Interviewer: The target is a DUF4142 domain-containing protein, with this sequence: MKNKRLFGWPNIWIVVVLLFGATQSTPAQTESGRFNREPFYAAFISEDTVAIQKQLKTILHSNFNYKGAYAGALIMKKAGLIKGASRKLKEFKSGKEKLEEAIREHDDVEFRFLRLVIQEKAPKVLGYHKQLEEDRNYLIAHFQSGPVELRKIILDYSKSSSVLSPGDF

The starting minibinder is: MSAEEELERIARLLEDIEDEALKFLVRVAREVLRSGNGEKIRKLIRDISRFIFQGDDDALDEAFELIQ

Here is the predicted structure of the unmutated complex.
Amino acid sequence: MKNKRLFGWPNIWIVVVLLFGATQSTPAQTESGRFNREPFYAAFISEDTVAIQKQLKTILHSNFNYKGAYAGALIMKKAGLIKGASRKLKEFKSGKEKLEEAIREHDDVEFRFLRLVIQEKAPKVLGYHKQLEEDRNYLIAHFQSGPVELRKIILDYSKSSSVLSPGDF
Amino acid sequence: MSAEEELERIARLLEDIEDEALKFLVRVAREVLRSGNGEKIRKLIRDISRFIFQGDDDALDEAFELIQ
């Protein structure tokens, strides 16, 4: 299997692409029916800034609720891959603001999962790692309320996470 | 964007982060900016990037050397 990873992140996200069989996409149904989880996670685990930017543009032009969470996650992923220290920092802070705003407005299992994944992998000196235990506890408590597709994504990630374990679910 | 402008932006983006090494690097950045030395400015941008994004702690010592 070819190595696919988030920038600065463990290269273990290969299974996500194979899990996109279910059509029960709760964010897409809840958020106007325009969010498609499969291409989002394909972009989120990729190391292709062009693919990430295309999905980010698609999400920003879409009409579903709380799209800022998904946009924020992609922006922070892109920050790890683009050139230029000031551009990386600016994009990271911009993406963090969007994800944090979405979590403040709507507490959601998927948004907390996205934050946990980013916080586990972001450079620790940037200070974005303070909700890891809080988000872990939230995921454990609310795992069963998430869509089947999301539950499988979380389980697969947990196999190689230093914060989550498959036994937590 | 010029190297000077980039280092000024980096310093502003880092100044609110509660980390002692980053606070030090912001202080170094301001001193190097005052020097107007373009070579030092470009070197410090690389040192900051190495420290934050590559976890290269030697970059802190190299940044300190720029203000000796």
């Amino acid at each position: 299997m070819k190595n696919k990873r988030l920038f600065g992140w463990p290269n273990i996200w290969i299974v996500v692409v194979l899990l996109f069989g279910a059509t029960q996409s709760t964010p897409a149904q809840t958020e106007s029916g325009r969010f498609n989880r499969e291409p989002f996670y394909a972009a989120f685990i990729s190391e292709d800034t062009v693919a990430i930017q295309k999905q980010l543009k698609t999400i920003l032009h879409s009409n579903f609720n709380y799209k800022g969470a998904y946009a924020g996650a992609l922006i922070m992923k892109k920050a790890g891959l683009i050139k230029g220290a000031s551009r990386k920092l600016k994009e990271f802070k911009s993406g963090k603001e969007k994800l944090e705003e979405a979590i403040r407005e709507h507490d959601d299992v998927e948004f907390r999962f996205l934050r946990l994944v980013i916080q586990e992998k972001a450079p620790k000196v940037l200070g974005y790692h303070k909700q890891l235990e809080e988000d872990r506890n939230y995921l454990i408590a609310h795992f069963q309320s998430g869509p089947v597709e999301l539950r499988k994504i979380i389980l697969d990630y947990s196999k190689s996470s230093s914060v989550l374990s498959p036994g937590d679910f | 964007m010029s190297a000077e402008e980039e280092l000024e932006r980096i310093a502003r983006l880092l100044e609110d982060i509660e980390d002692e090494a980053l606070k030090f690097l912001v202080r170094v950045a301001r001193e190097v900016l005052r020097s107007g030395n373009g070579e030092k400015i470009r070197k410090l941008i690389r040192d900051i990037s190495r420290f934050i994004f590559q976890g290269d702690d030697d970059a802190l010592d190299e940044a300190f050397e720029l203000i000796q």

Designer: All structures and outcomes here are predictions, with no binding measurements behind them.

Interviewer: What happens with proline in place of Asp16, in a binder loop?

Designer: Predicted affinity decreases. Asp16 forms a salt bridge with the target's Lys93, whereas uncharged proline finds no lasting partner. The backbone hydrogen bond from binder Leu13 to that lysine also disappears. The starting design remains the current lead.

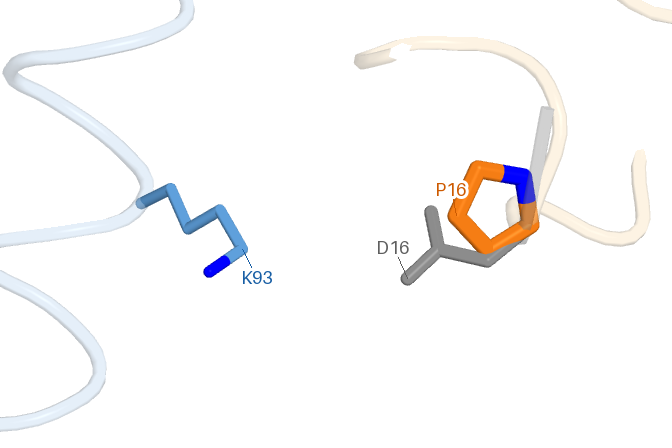
Proline in place of Asp16, with the old side chain gray, the new one orange and target Lys93 blue. These views use one predicted model apiece and draw its polar contacts as dashes; the discussion ignores those that don't recur across predictions.

Interviewer: And aspartate in place of Phe53, in the binder's third helix?

Designer: That is predicted to destabilize the complex greatly. Phe53 rests against target Ala85, Lys88 and Leu89. The variant cannot be placed reliably, but a small, charged group probably makes a poor substitute for a ring covering nonpolar surface.

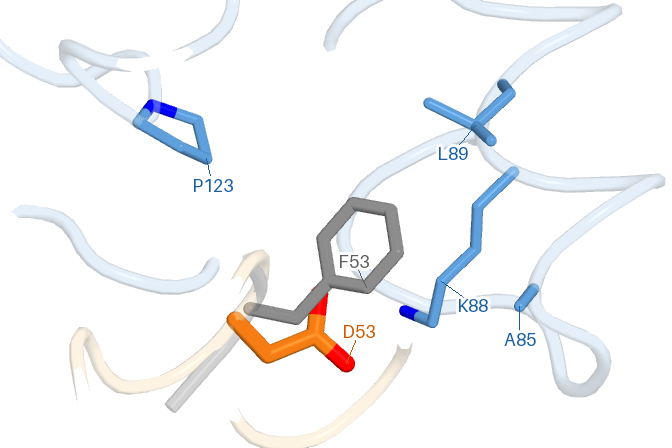
Aspartate in place of Phe53, overlaid on the earlier pose beside target Ala85, Lys88, Leu89 and Pro123.

Interviewer: Back in the loop, how does valine in place of Asp16 fare?

Designer: It scores far below the current lead, and its binding position is uncertain. Like proline, valine cannot form the salt bridge to target Lys93, though the contacts don't explain why it costs more.

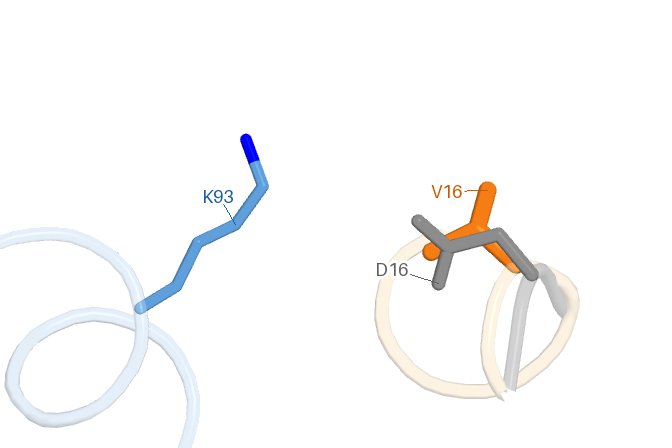
Valine in place of Asp16, with target Lys93.

Interviewer: What about asparagine in place of Asp19, in the same loop?

Designer: Predicted affinity increases, and this variant becomes the current lead. Both residues lie against target Val125, so no new contact accounts for the gain. A neutral amide may be easier than a charged carboxylate to hold beside a hydrophobic side chain.

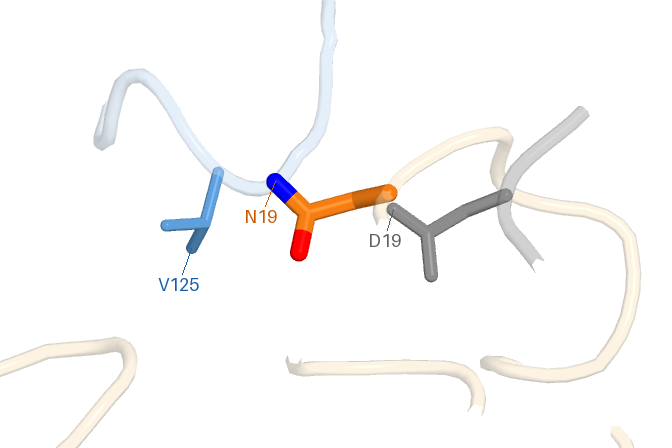
Asparagine in place of Asp19, with target Val125.

Interviewer: With Asn19 carried forward, what comes of tyrosine in place of Ile10?

Designer: Predicted affinity decreases sharply. Ile10, in the binder's first helix, nestles against target Ala85 and Ser86. No dependable arrangement emerges for tyrosine, whose ring may be too bulky for that space.

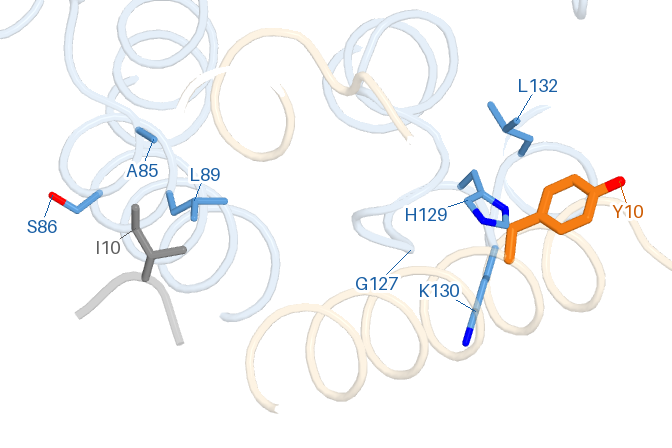
Tyrosine in place of Ile10, overlaid on the earlier pose, with target residues including Ala85, Ser86 and Leu89.

Interviewer: The next step puts arginine in place of Phe51, in the third helix.

Designer: It scores far below the current lead. Phe51 gives target Val125 a hydrophobic partner. The variant's placement is unresolved, but putting a charge where that ring sits plausibly spoils the contact.

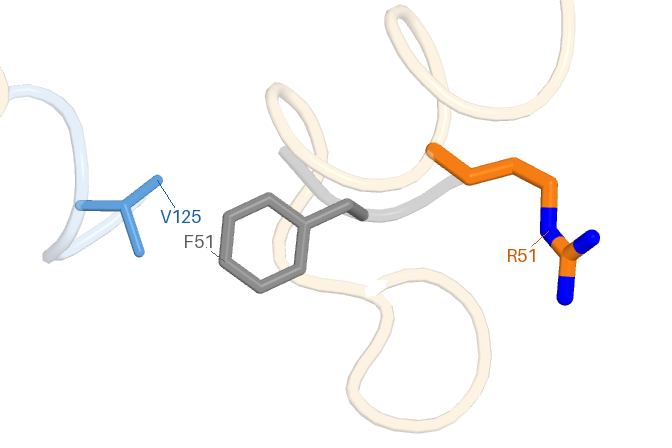
Arginine in place of Phe51, superimposed on the earlier pose with target Val125.

Interviewer: How about glutamine in place of Ile10?

Designer: This is predicted to destabilize the complex severely, leaving no trustworthy model of its contacts. Glutamine is longer and more polar than isoleucine. Together with tyrosine, it suggests that the spot beside target Ala85 and Ser86 prefers a compact, nonpolar side chain.

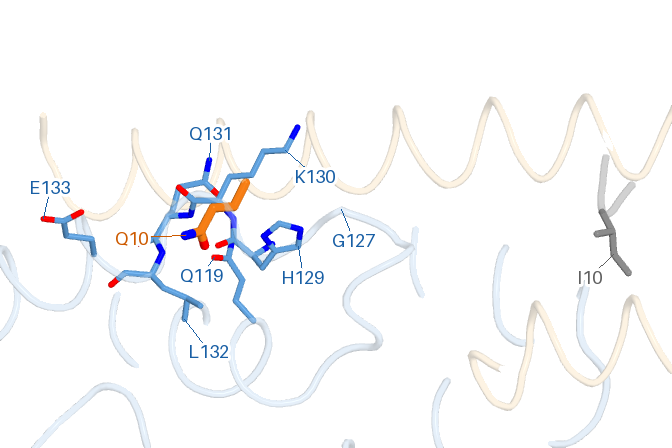
Glutamine in place of Ile10, overlaid on the earlier pose, with target residues including Gly127, His129 and Lys130.

Interviewer: What does proline in place of Glu20 do, in the binder's second helix?

Designer: Predicted affinity increases greatly, so the current lead now carries Asn19 and Pro20. Neither glutamate nor proline keeps in touch with the target, although binder Leu13 gains packing against target Lys93. The effect is presumably indirect: proline often suits the start of a helix, and its rigidity may steady the neighbouring binding loop.

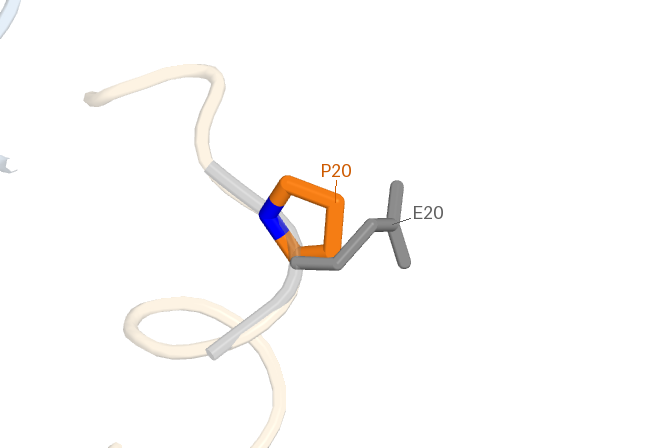
Proline in place of Glu20, with no target residue near enough to draw.

Interviewer: And asparagine in place of Ser49, in the third helix?

Designer: That scores below the current lead. Serine only grazes target Ala85, while asparagine grazes both Ala85 and Lys88. Such marginal contacts don't explain the loss.

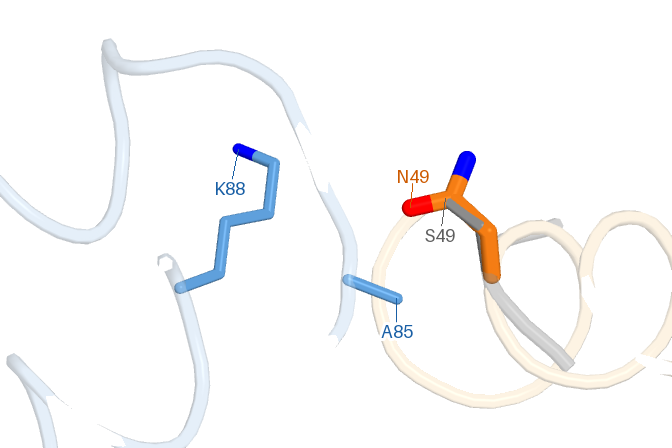
Asparagine in place of Ser49, with target Ala85 and Lys88.

Interviewer: In the first helix, what follows from asparagine in place of Arg9?

Designer: Predicted affinity is essentially unchanged, and Arg9 stays. In the current lead, arginine merely brushes target Ser86, and asparagine does likewise, suggesting that neither length nor positive charge matters much here.

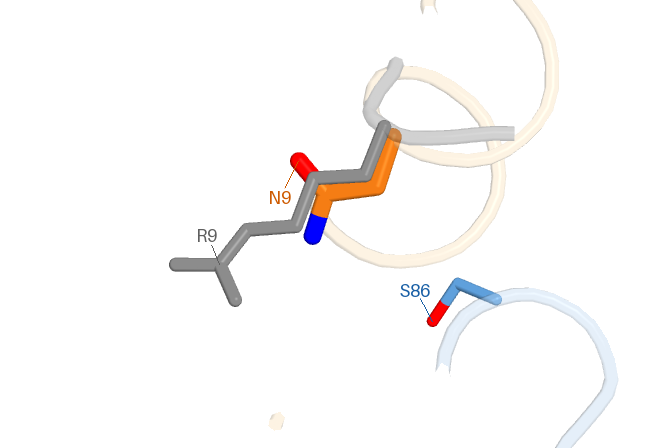
Asparagine in place of Arg9, with target Ser86.

Interviewer: A turn along that helix, what about tryptophan in place of Leu13?

Designer: Predicted affinity decreases steeply. Leu13 fits against target Leu89, Lys90 and Lys93, and its backbone hydrogen-bonds to Lys93. Tryptophan yields no convincing bound structure, perhaps because its double ring crowds this site.

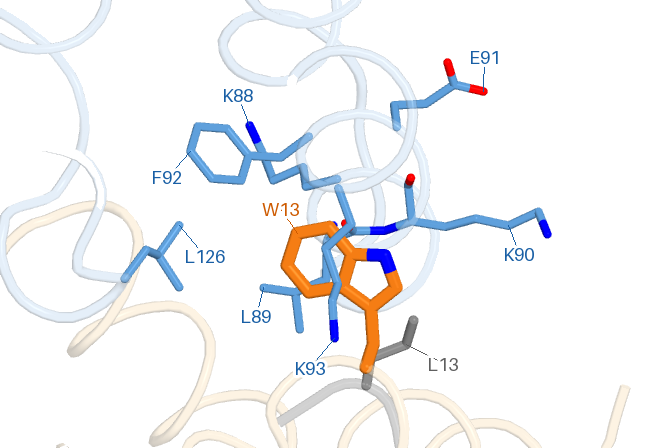
Tryptophan in place of Leu13, overlaid on the earlier pose, with target residues including Leu89, Lys90 and Lys93.

Interviewer: And isoleucine in place of Leu13?

Designer: The substitution is predicted to destabilize the complex. Isoleucine still meets target Leu89 and Lys90, but loses both the packing and the hydrogen bond with Lys93. Since it matches leucine in size and branches closer to the backbone, shape seems to matter as well as hydrophobicity.

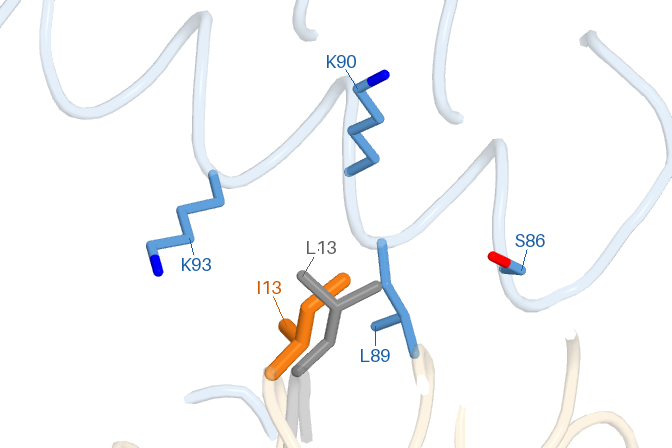
Isoleucine in place of Leu13, with target Ser86, Leu89, Lys90 and Lys93.

Interviewer: How does glutamine in place of Glu6 compare, early in the first helix?

Designer: It scores below the current lead. Glu6 hydrogen-bonds to the backbone of target Ala85 and sits against Ser86, whereas glutamine only skims Ser86. Binder Arg9 gains a hydrogen bond to Ser86, apparently without making up the difference. A carboxylate probably better suits the exposed backbone NH groups at the start of this target helix.

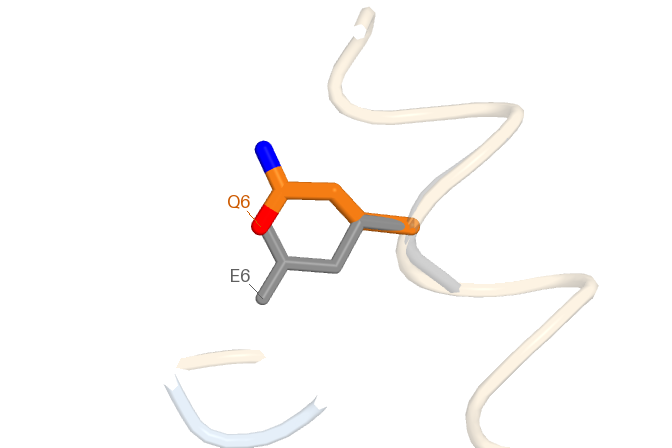
Glutamine in place of Glu6, with the old binder overlaid on the new pose and no target residue near enough to draw.

Interviewer: What happens with proline in place of Arg9?

Designer: There is a large decrease in predicted affinity, and no reliable placement. Because asparagine is tolerated here, losing arginine's light touch on target Ser86 is an unlikely cause. Proline lacks the backbone NH needed within a helix, so it probably distorts the segment carrying binder Glu6, Ile10 and Leu13.

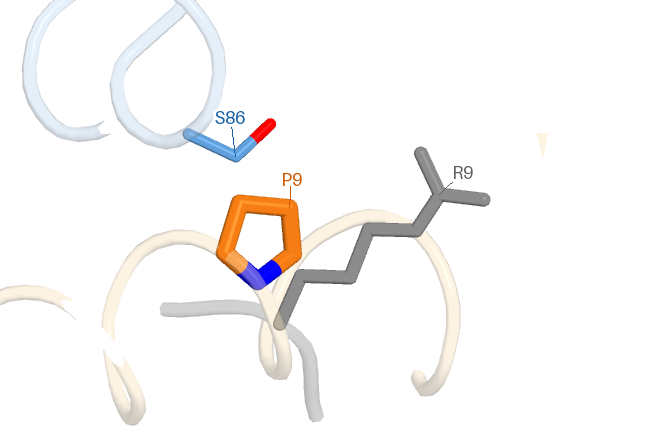
Proline in place of Arg9, superimposed on the earlier pose with target Ser86.

Interviewer: What about glutamine in place of Asp16, in the loop?

Designer: Predicted affinity decreases. The salt bridge to target Lys93 gives way to a faint contact, and binder Leu13 loses its packing and backbone hydrogen bond with that lysine. With proline and valine, this suggests that aspartate's charge helps hold Lys93 in position.

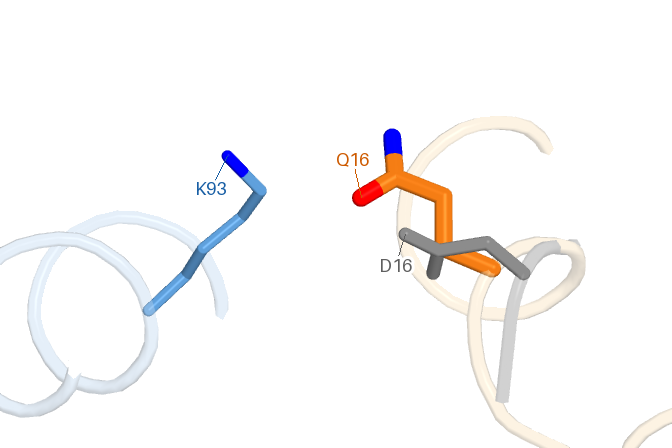
Glutamine in place of Asp16, with target Lys93.

Interviewer: And glycine in place of Asn19?

Designer: It scores about level with the current lead, so Asn19 is kept. Glycine gives up the contact with target Val125 at no apparent cost. The earlier benefit of asparagine may therefore come mostly from removing aspartate's charge.

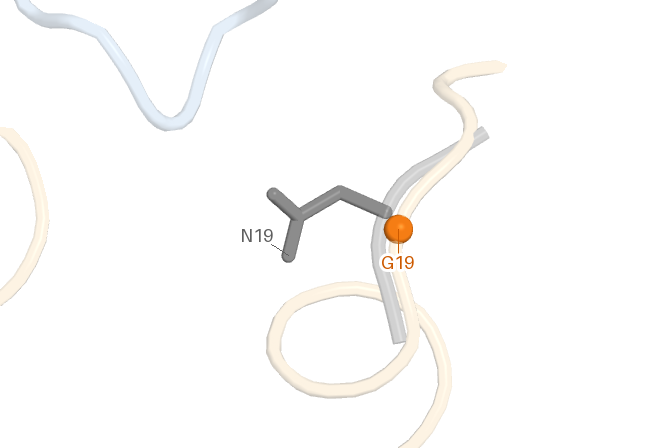
Glycine in place of Asn19, with the old binder overlaid on the new pose and no target residue close enough to show.

Interviewer: Which design comes out best overall?

Designer: The one with asparagine in place of Asp19 and proline in place of Glu20. It scores far above the start, and its interface is modelled with confidence.

Its sequence is: MSAEEELERIARLLEDIENPALKFLVRVAREVLRSGNGEKIRKLIRDISRFIFQGDDDALDEAFELIQ

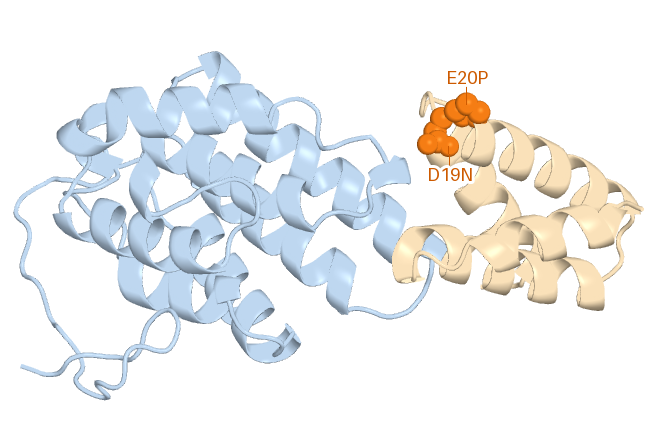
The whole final complex, with the target pale blue, the binder pale orange and the substituted Asn19 and Pro20 side chains as orange spheres.

Interviewer: So what does this target want from a binder?

Designer: The predictions favor hydrophobic cover over two patches. On the target helix spanning Ala85 to Lys93, the binder supplies compact Ile10, closely fitting Leu13, Leu14 and aromatic Phe53. Over target Val125 and Leu126, it supplies Ile17, Phe51 and Ile52. The case for Leu14, Ile17 and Ile52 rests on modelled contacts alone.

They also favor two acidic binder residues: Glu6 for the backbone of target Ala85, and Asp16 for target Lys93. Binder position 19 does better uncharged, with proline at 20 to open the second helix.

In the binder, they argue against charge at Phe51 or Phe53, bulkier or polar replacements for Ile10, reshaping Leu13, neutralizing Glu6 or Asp16, asparagine at 49, and proline inside the first helix.